# A two-helix minibinder against a GatB/YqeY domain

How do you grip a surface where small side chains and nonpolar patches lie among long, charged ones? A binder has to fill the shallow spots while accommodating the lysines, arginines and glutamates around them. That is the problem posed by the helical face of our target, a GatB/YqeY domain-containing protein from the Parcubacteria group.

The target sequence: MNPLKEKINIDVKAALKSGDALARSVLGMLKAAIANKEIEKRKKEEGLNEAETQEVIRSEVKKRMDAVMAFRSAGDEVRAQSETGEAEILKKYLPPQASDEDIKTAVEKAVTQAGSRSKKDFGKIMGLAVKELAGRADGHRVKAVLESMLE

Our starting binder, 63 residues long: DDYDYDDAAFYREEIRELRKEIKKVRKAIRRGDPNPPVYAKAARFLLRKAKALREALQELIAE

Predicted starting complex, target first:
Amino acid sequence: MNPLKEKINIDVKAALKSGDALARSVLGMLKAAIANKEIEKRKKEEGLNEAETQEVIRSEVKKRMDAVMAFRSAGDEVRAQSETGEAEILKKYLPPQASDEDIKTAVEKAVTQAGSRSKKDFGKIMGLAVKELAGRADGHRVKAVLESMLE
Amino acid sequence: DDYDYDDAAFYREEIRELRKEIKKVRKAIRRGDPNPPVYAKAARFLLRKAKALREALQELIAE
């Protein structure tokens, strides 16, 4: 069992014992999302690896941020704040977000590896930079930095 | 400590709580909310959560 999945299981039990209803609900839903992804990828027996588990967590964060926007545009600030709290709990299981300097460094490295600053190579350079950052940065942040460096 | 928290019981409880919340949102929409498409979109997020839990529960029981 990968260490991240193990930590999530431990924290679910802790939330149940402490009566932390929000953490219990969020982490329970995360366990369900992981299990569903394992079935989808036909990995029910072996389970997801750490990178795959992180990808599920990132997807769950994104869903909650989308819900925040929807509830706010409906004027439902209470539910928007609830979804925000859920997203914050999930983010704790992800690597620290890369700083702007870290993103710049990764993009510069990707440009060097690609040997090009050409717009024609945008996808290649973008893929290299995103891989280097290992999910620590939103694609929109990486894209913005890369666009500023290309012609 | 060594006593397991049954995942199936956990999923059932969470689904029950989500259904209560969905009922509240749907009732509010029926009462004449002037912006039903926005609230219907928001309610779909609650339904997606319940669906994900139900799917995991069904697979767990089927083993």

Every structure and outcome here is a computed prediction, untested by experiment. Each variant is built on the best design so far and compared with it, and replacements are always in the binder.

## The two helices and their footprint

We begin with Y3E, F45H and A56F, which together are predicted to help binding. Position 3 makes no steady contact either way. On the second helix, F45 lay against target D66 and A67; histidine packs on K63, R64 and A67 and hydrogen-bonds to E83. F56 gives up alanine's contacts with target A32 and N36 and lies over G28 and K31, where glycine plausibly leaves room for a ring. We cannot divide the credit, and all three carry forward.

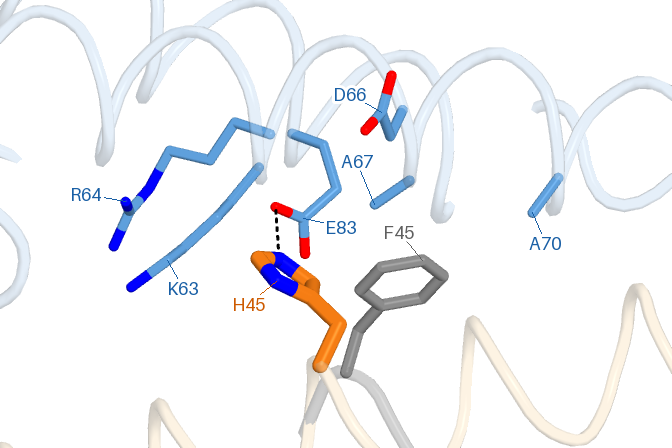
F45H, with the old side chain gray, the new one orange, and target residues including K63, R64, A67 and E83 blue. In every panel, a dashed line is a polar contact in that particular model; only those that persist from model to model count as bonds in the text.

The E21L, F56I variant is predicted to lose affinity. On the first helix, leucine still touches target R79 but cannot form glutamate's salt bridge. Isoleucine keeps target G28 and loses K31. Either loss could be responsible.

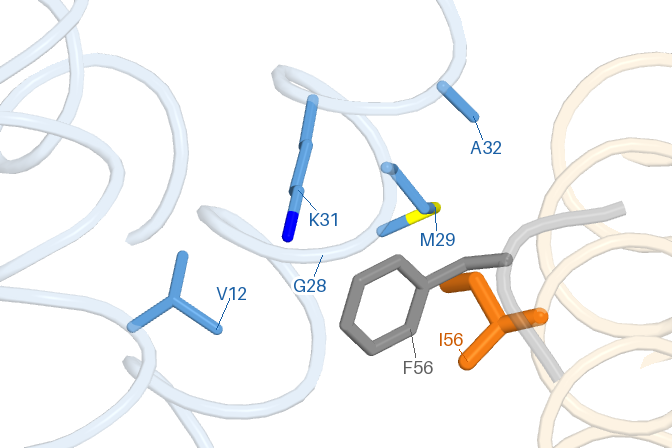
F56I beside target V12, G28 and K31.

If F10H is engineered into the first helix, the target is expected to find it an unchanged partner. Phenylalanine packed on target A21 and R24; histidine loses A21 but adds a hydrogen bond to R24. The trade seems even, and we keep F10.

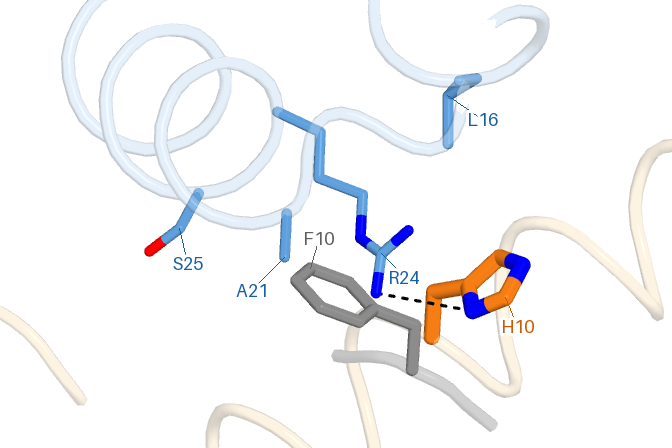
F10H near target A21, R24 and S25.

Combining K49R, E55R and F56M is predicted to leave the binder far less able to bind. The complex cannot be placed reliably, so we know only what is at stake: K49's salt bridges to target E83 and E86, E55's hydrogen bond to N36, and the ring over G28.

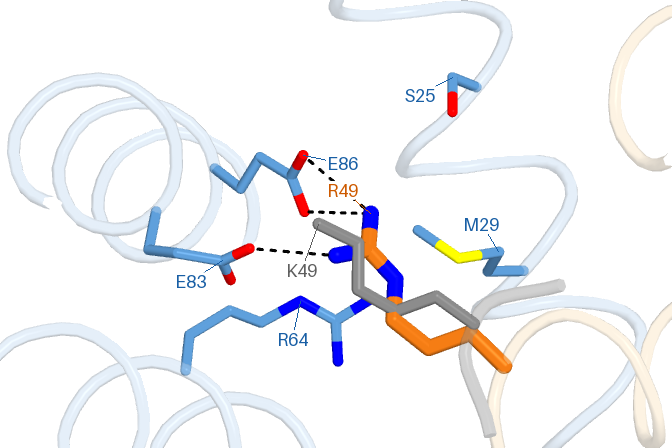
K49R among target M29, R64, E83 and E86.

Next we evaluate L53R with F56L, which is predicted to hurt binding badly. Again, no dependable arrangement emerges. L53 lay on target S25 and M29, so a charge in this packed spot may be costly, though the neighboring ring is gone too.

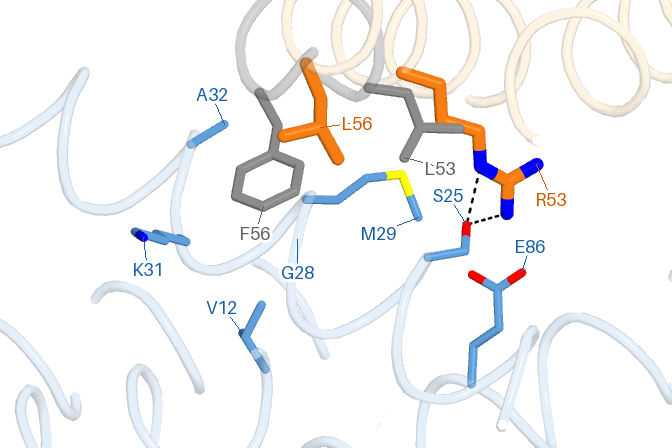
L53R and F56L facing target S25, G28, M29 and K31.

The D7L, K49R, L53Y variant is expected to lose affinity. Position 7 shifts from target L16 to K31. R49 keeps the salt bridges and hydrogen-bonds to target S25, but sits near the like-charged R64. Y53 reaches target G28 and A32 and bonds to the backbone of S25 and M29. Meanwhile, binder Y11 loses its hold on target L16 and R24. Perhaps the bulkier residues unseat the first helix; added contacts alone promise nothing.

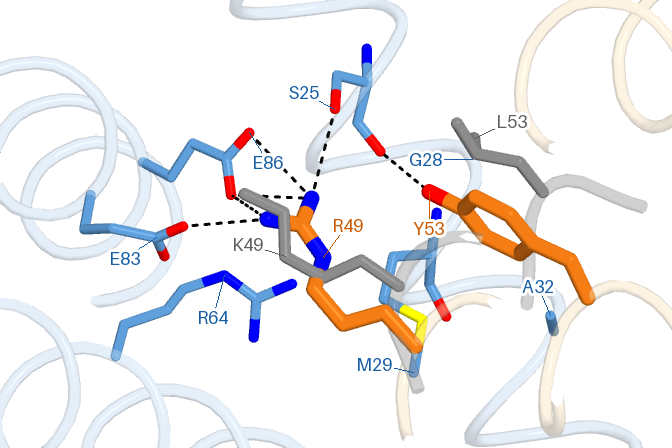
K49R and L53Y with target S25, M29, R64, E83 and E86.

## Around the target's A70 and R79

If we introduce E21S and V38T, the target is predicted to find the binder a tighter partner. Serine replaces the salt bridge to target R79 with a hydrogen bond. Threonine, shaped much like valine, still packs on target A70. Farther away, binder F56 now reaches target V12. A short polar residue may suit position 21, but the pair shares the credit, and we keep both.

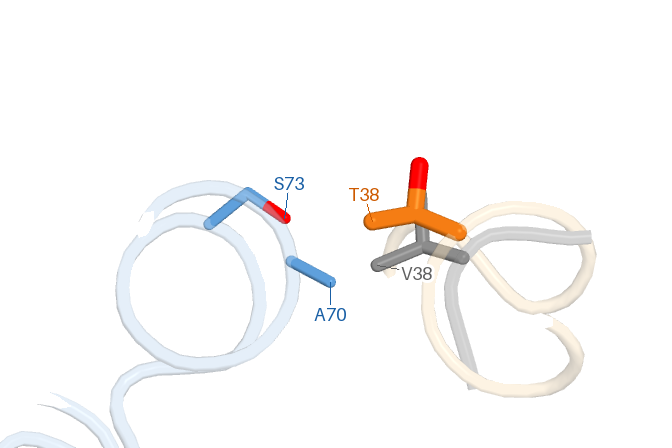
V38T beside target A70 and S73.

## The middle of the site and its charged neighbors

L53V alone is predicted to leave the binder less able to bind. Leucine spanned target S25 and M29, whereas valine reaches only M29. Its shorter reach is a likely cause, and valine is also less comfortable in a helix.

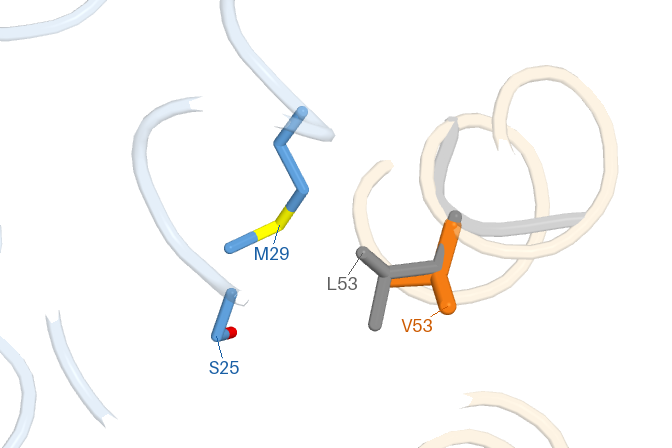
L53V opposite target S25 and M29.

We then test E14N, E55A and F56L, which together are computed to hurt binding severely. Position 14 loses a glancing touch on target S25, and alanine drops the hydrogen bond to N36. Leucine retains only target G28, where phenylalanine also covered V12 and K31. Binder D7 and Y11 lose contacts too, so the damage is spread across both helices.

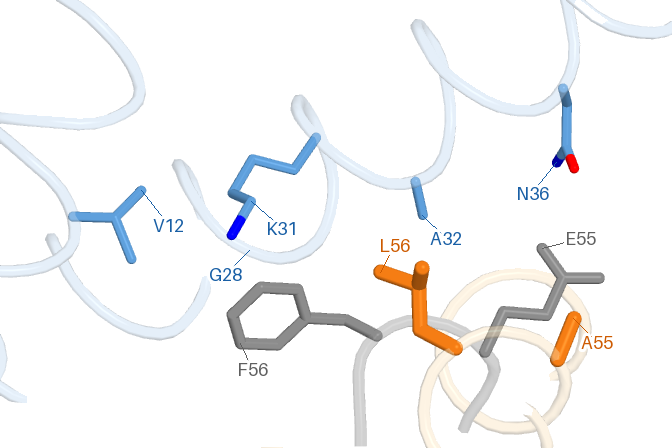
F56L and E55A near target V12, G28, K31 and N36.

The F10D, N35S, L60I variant is predicted to lose a great deal of affinity. Aspartate forms a salt bridge with target R24 but leaves A21. In the binder's loop, serine loses a faint contact with target S73, while position 60 has no steady partner before or after. These modest changes do not explain so large a drop.

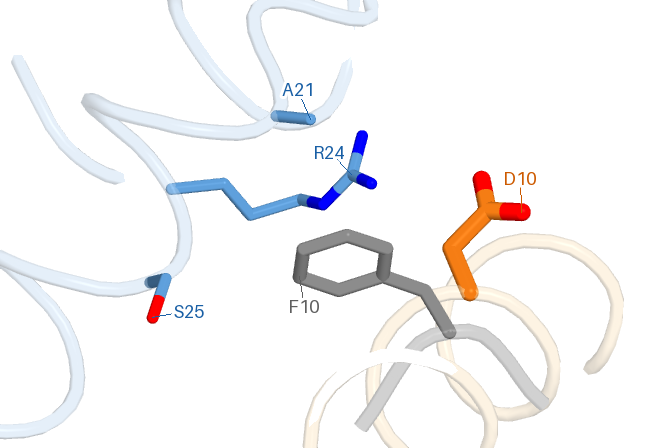
F10D facing target A21, R24 and S25.

Put in H45E, and the target is expected to find a much looser partner. Histidine packed on target K63, R64 and A67 and hydrogen-bonded to E83; with glutamate, the model cannot settle on a complex. You might expect the basic neighbors to welcome an acid, but it would probably face E83's negative charge, with no ring left to pack.

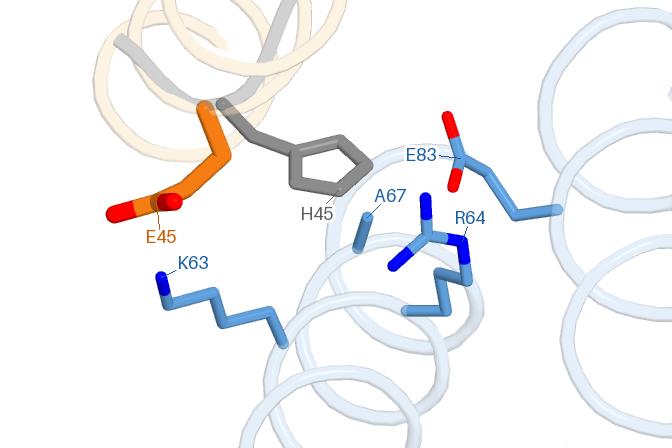
H45E among target K63, R64, A67 and E83.

Now take F10D by itself, which is predicted to leave the binder less able to bind. Once more it gains the salt bridge to target R24 and loses A21. Histidine also lost A21 without a predicted cost, so a ring against the arginine may be what matters. The drop is smaller than with N35S and L60I included, suggesting that one or both contributed.

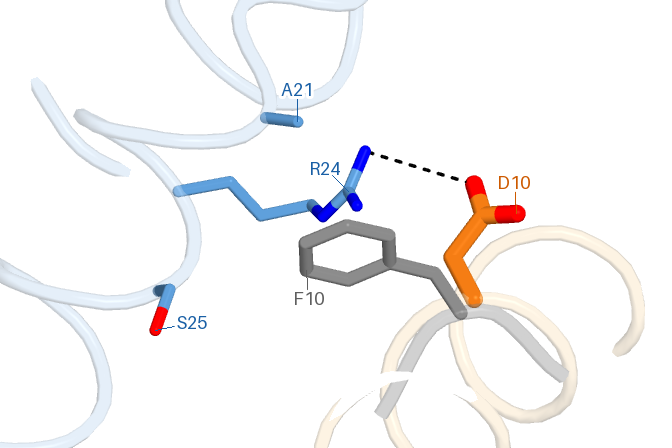
F10D alone, with target A21, R24 and S25.

## Along the second helix

We evaluate A42I, which is predicted to help binding. Alanine touched only target F71; isoleucine packs on both A70 and F71, although binder L46 loses its own contact with F71. The larger side chain seems to fill this nonpolar patch better. I42 joins the best design so far.

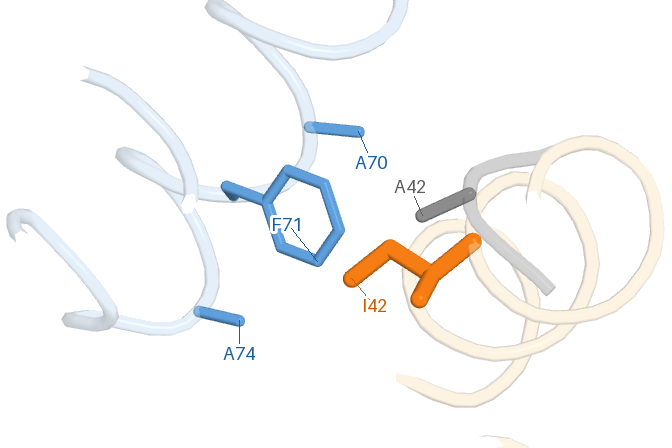
A42I against target A70, F71 and A74.

The K49L, A52G variant is predicted to suffer a large loss of affinity, and it yields no trustworthy placement. Both original residues packed on target M29. Leucine cannot replace lysine's salt bridges to E83 and E86, while glycine removes a methyl group and tends to loosen a helix. Either could matter.

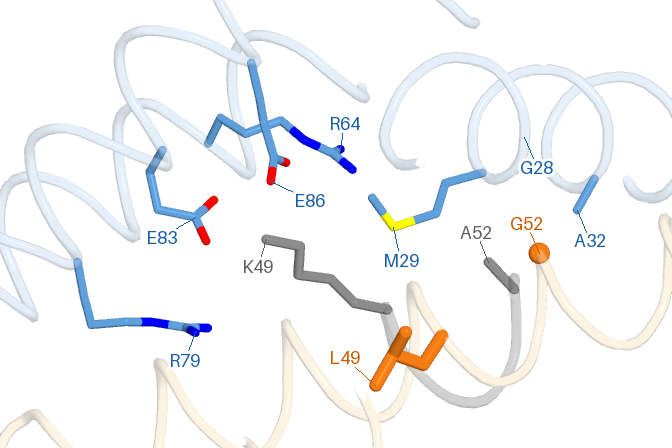
K49L and A52G laid onto the earlier design's pose, near target M29, E83 and E86.

With L47Q, the target should find an essentially unchanged partner, according to the prediction. Neither side chain makes steady contact, which probably explains the tolerance, even though binder Y39 slips off target A74. L47 stays.

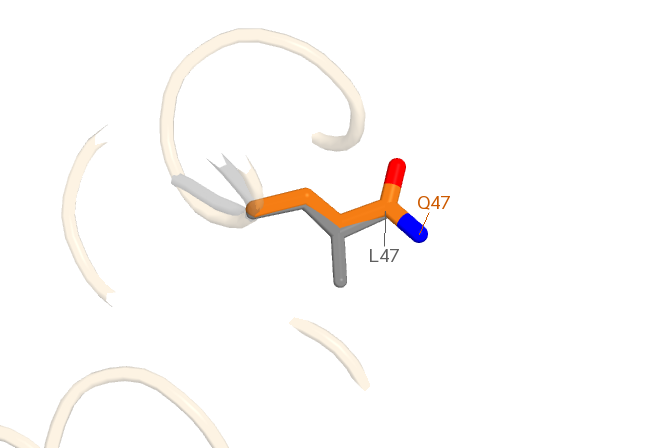
L47Q, with no target residue close enough to draw.

## The patches at the target's L16 and F71

D7V with Y11D is predicted to leave the binder less able to bind. Valine loses aspartate's contact with target L16. Y11 packed on target L16 and R24 and hydrogen-bonded to the R24 backbone; aspartate offers only a salt bridge to R24. As at position 10, charge may be a poor exchange for a ring, though here the replacement is not isolated.

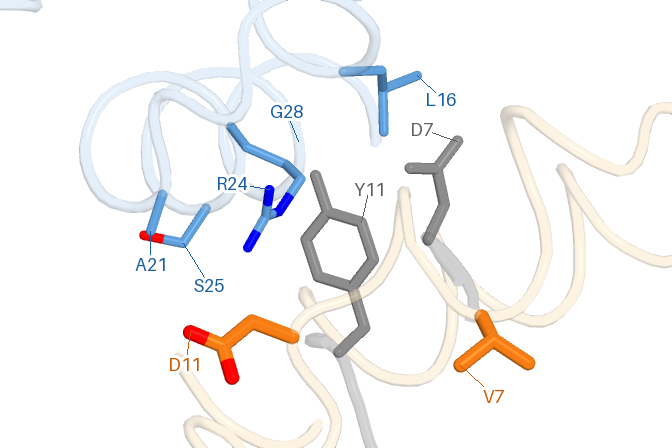
Y11D and D7V near target L16, A21 and R24.

Next comes D7N, which is computed to help binding. Asparagine keeps the packing on target L16 and adds hydrogen bonds to that residue's backbone and to R24. Its amide can donate a hydrogen bond, as a carboxylate cannot, which plausibly explains the gain. Binder F56 now touches target L16 as well. We carry N7 forward.

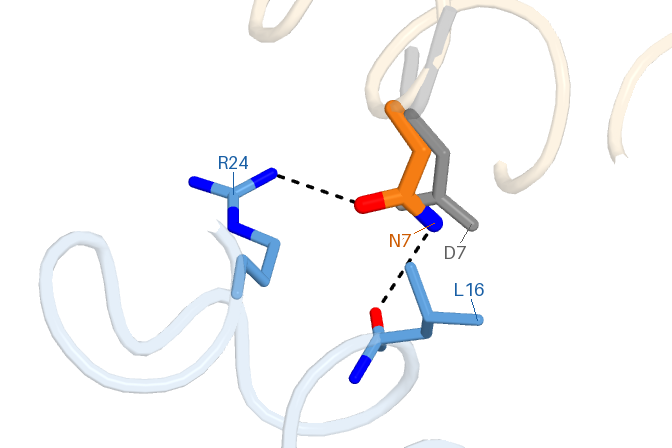
D7N beside target L16 and R24.

The I42L, L53A, F56V variant is expected to lose much of its affinity. L42 keeps target A70 and F71 and adds A67. But A53 loses target S25 and M29, and V56 holds only G28, giving up V12, L16 and K31. The binder's hydrogen bonds to target R79 and N36 also disappear. Shrinking two neighboring side chains probably hollows out the interface.

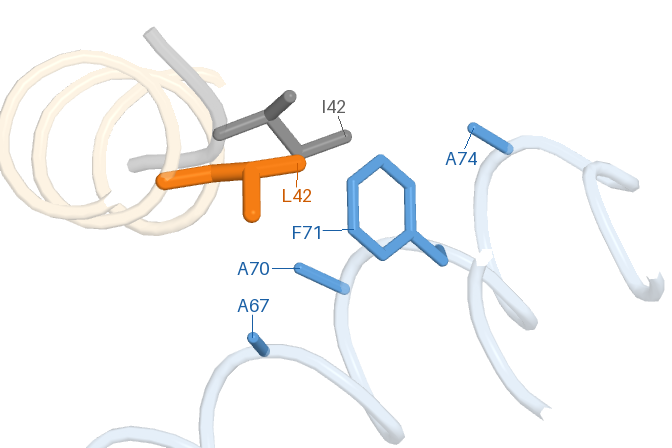
I42L with target A67, A70 and F71.

If I42L is paired with F56A, the target is predicted to find a looser partner. Leucine again adds target A67, and alanine retains only G28. Binder E59 gains a salt bridge to target K31, apparently too little to compensate. The missing ring is the likelier cause, but I42L is never tested alone.

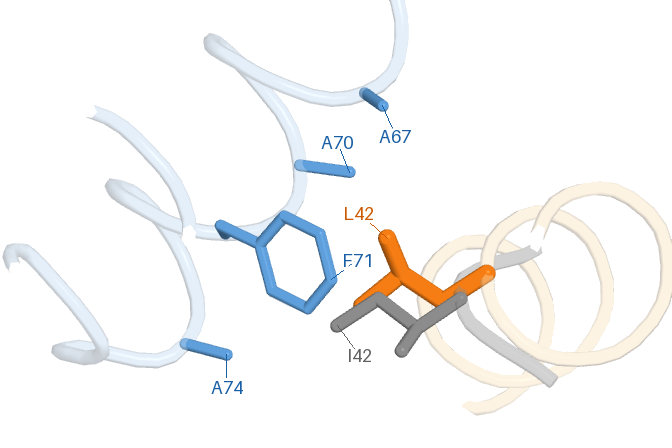
I42L in the variant carrying F56A, beside target A67, A70 and F71.

## What this target asks of a binder

The best design overall carries Y3E, D7N, E21S, V38T, A42I, F45H and A56F. It is predicted to bind far better than the starting design, with a confidently modelled interface.

Its sequence: DDEDYDNAAFYREEIRELRKSIKKVRKAIRRGDPNPPTYAKIARHLLRKAKALREFLQELIAE

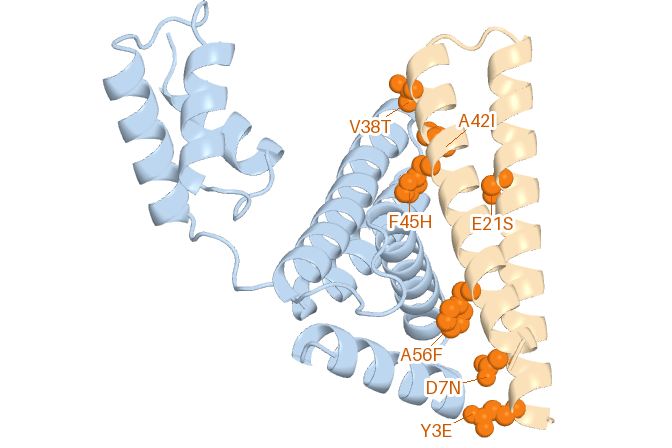
The whole final complex, with the target pale blue, the binder pale orange, and side chains that differ from the start as orange spheres.

On the binder's second helix, the predictions favor substantial nonpolar side chains: isoleucine at 42 against target A70 and F71, leucine at 53 across S25 and M29, and phenylalanine at 56 over V12, L16, G28 and K31. Every variant that replaces F56 fares worse, although each includes other replacements. Near target E83, the predictions favor histidine at 45 and, less directly, lysine at 49, which also pairs with E86.

On the first helix, they favor asparagine at 7 to hydrogen-bond with the target's L16 backbone and R24, and rings at 10 and 11 to lie against that arginine. Binder S21 at target R79, T38 at A70 and E55 at N36 have support only from combined replacements.

The predictions argue against an acid at 45, a shorter side chain at 53, and stripping bulk from 56. They also caution against giving up a ring to gain a salt bridge with R24: this target appears to prefer close packing with well-placed hydrogen bonds.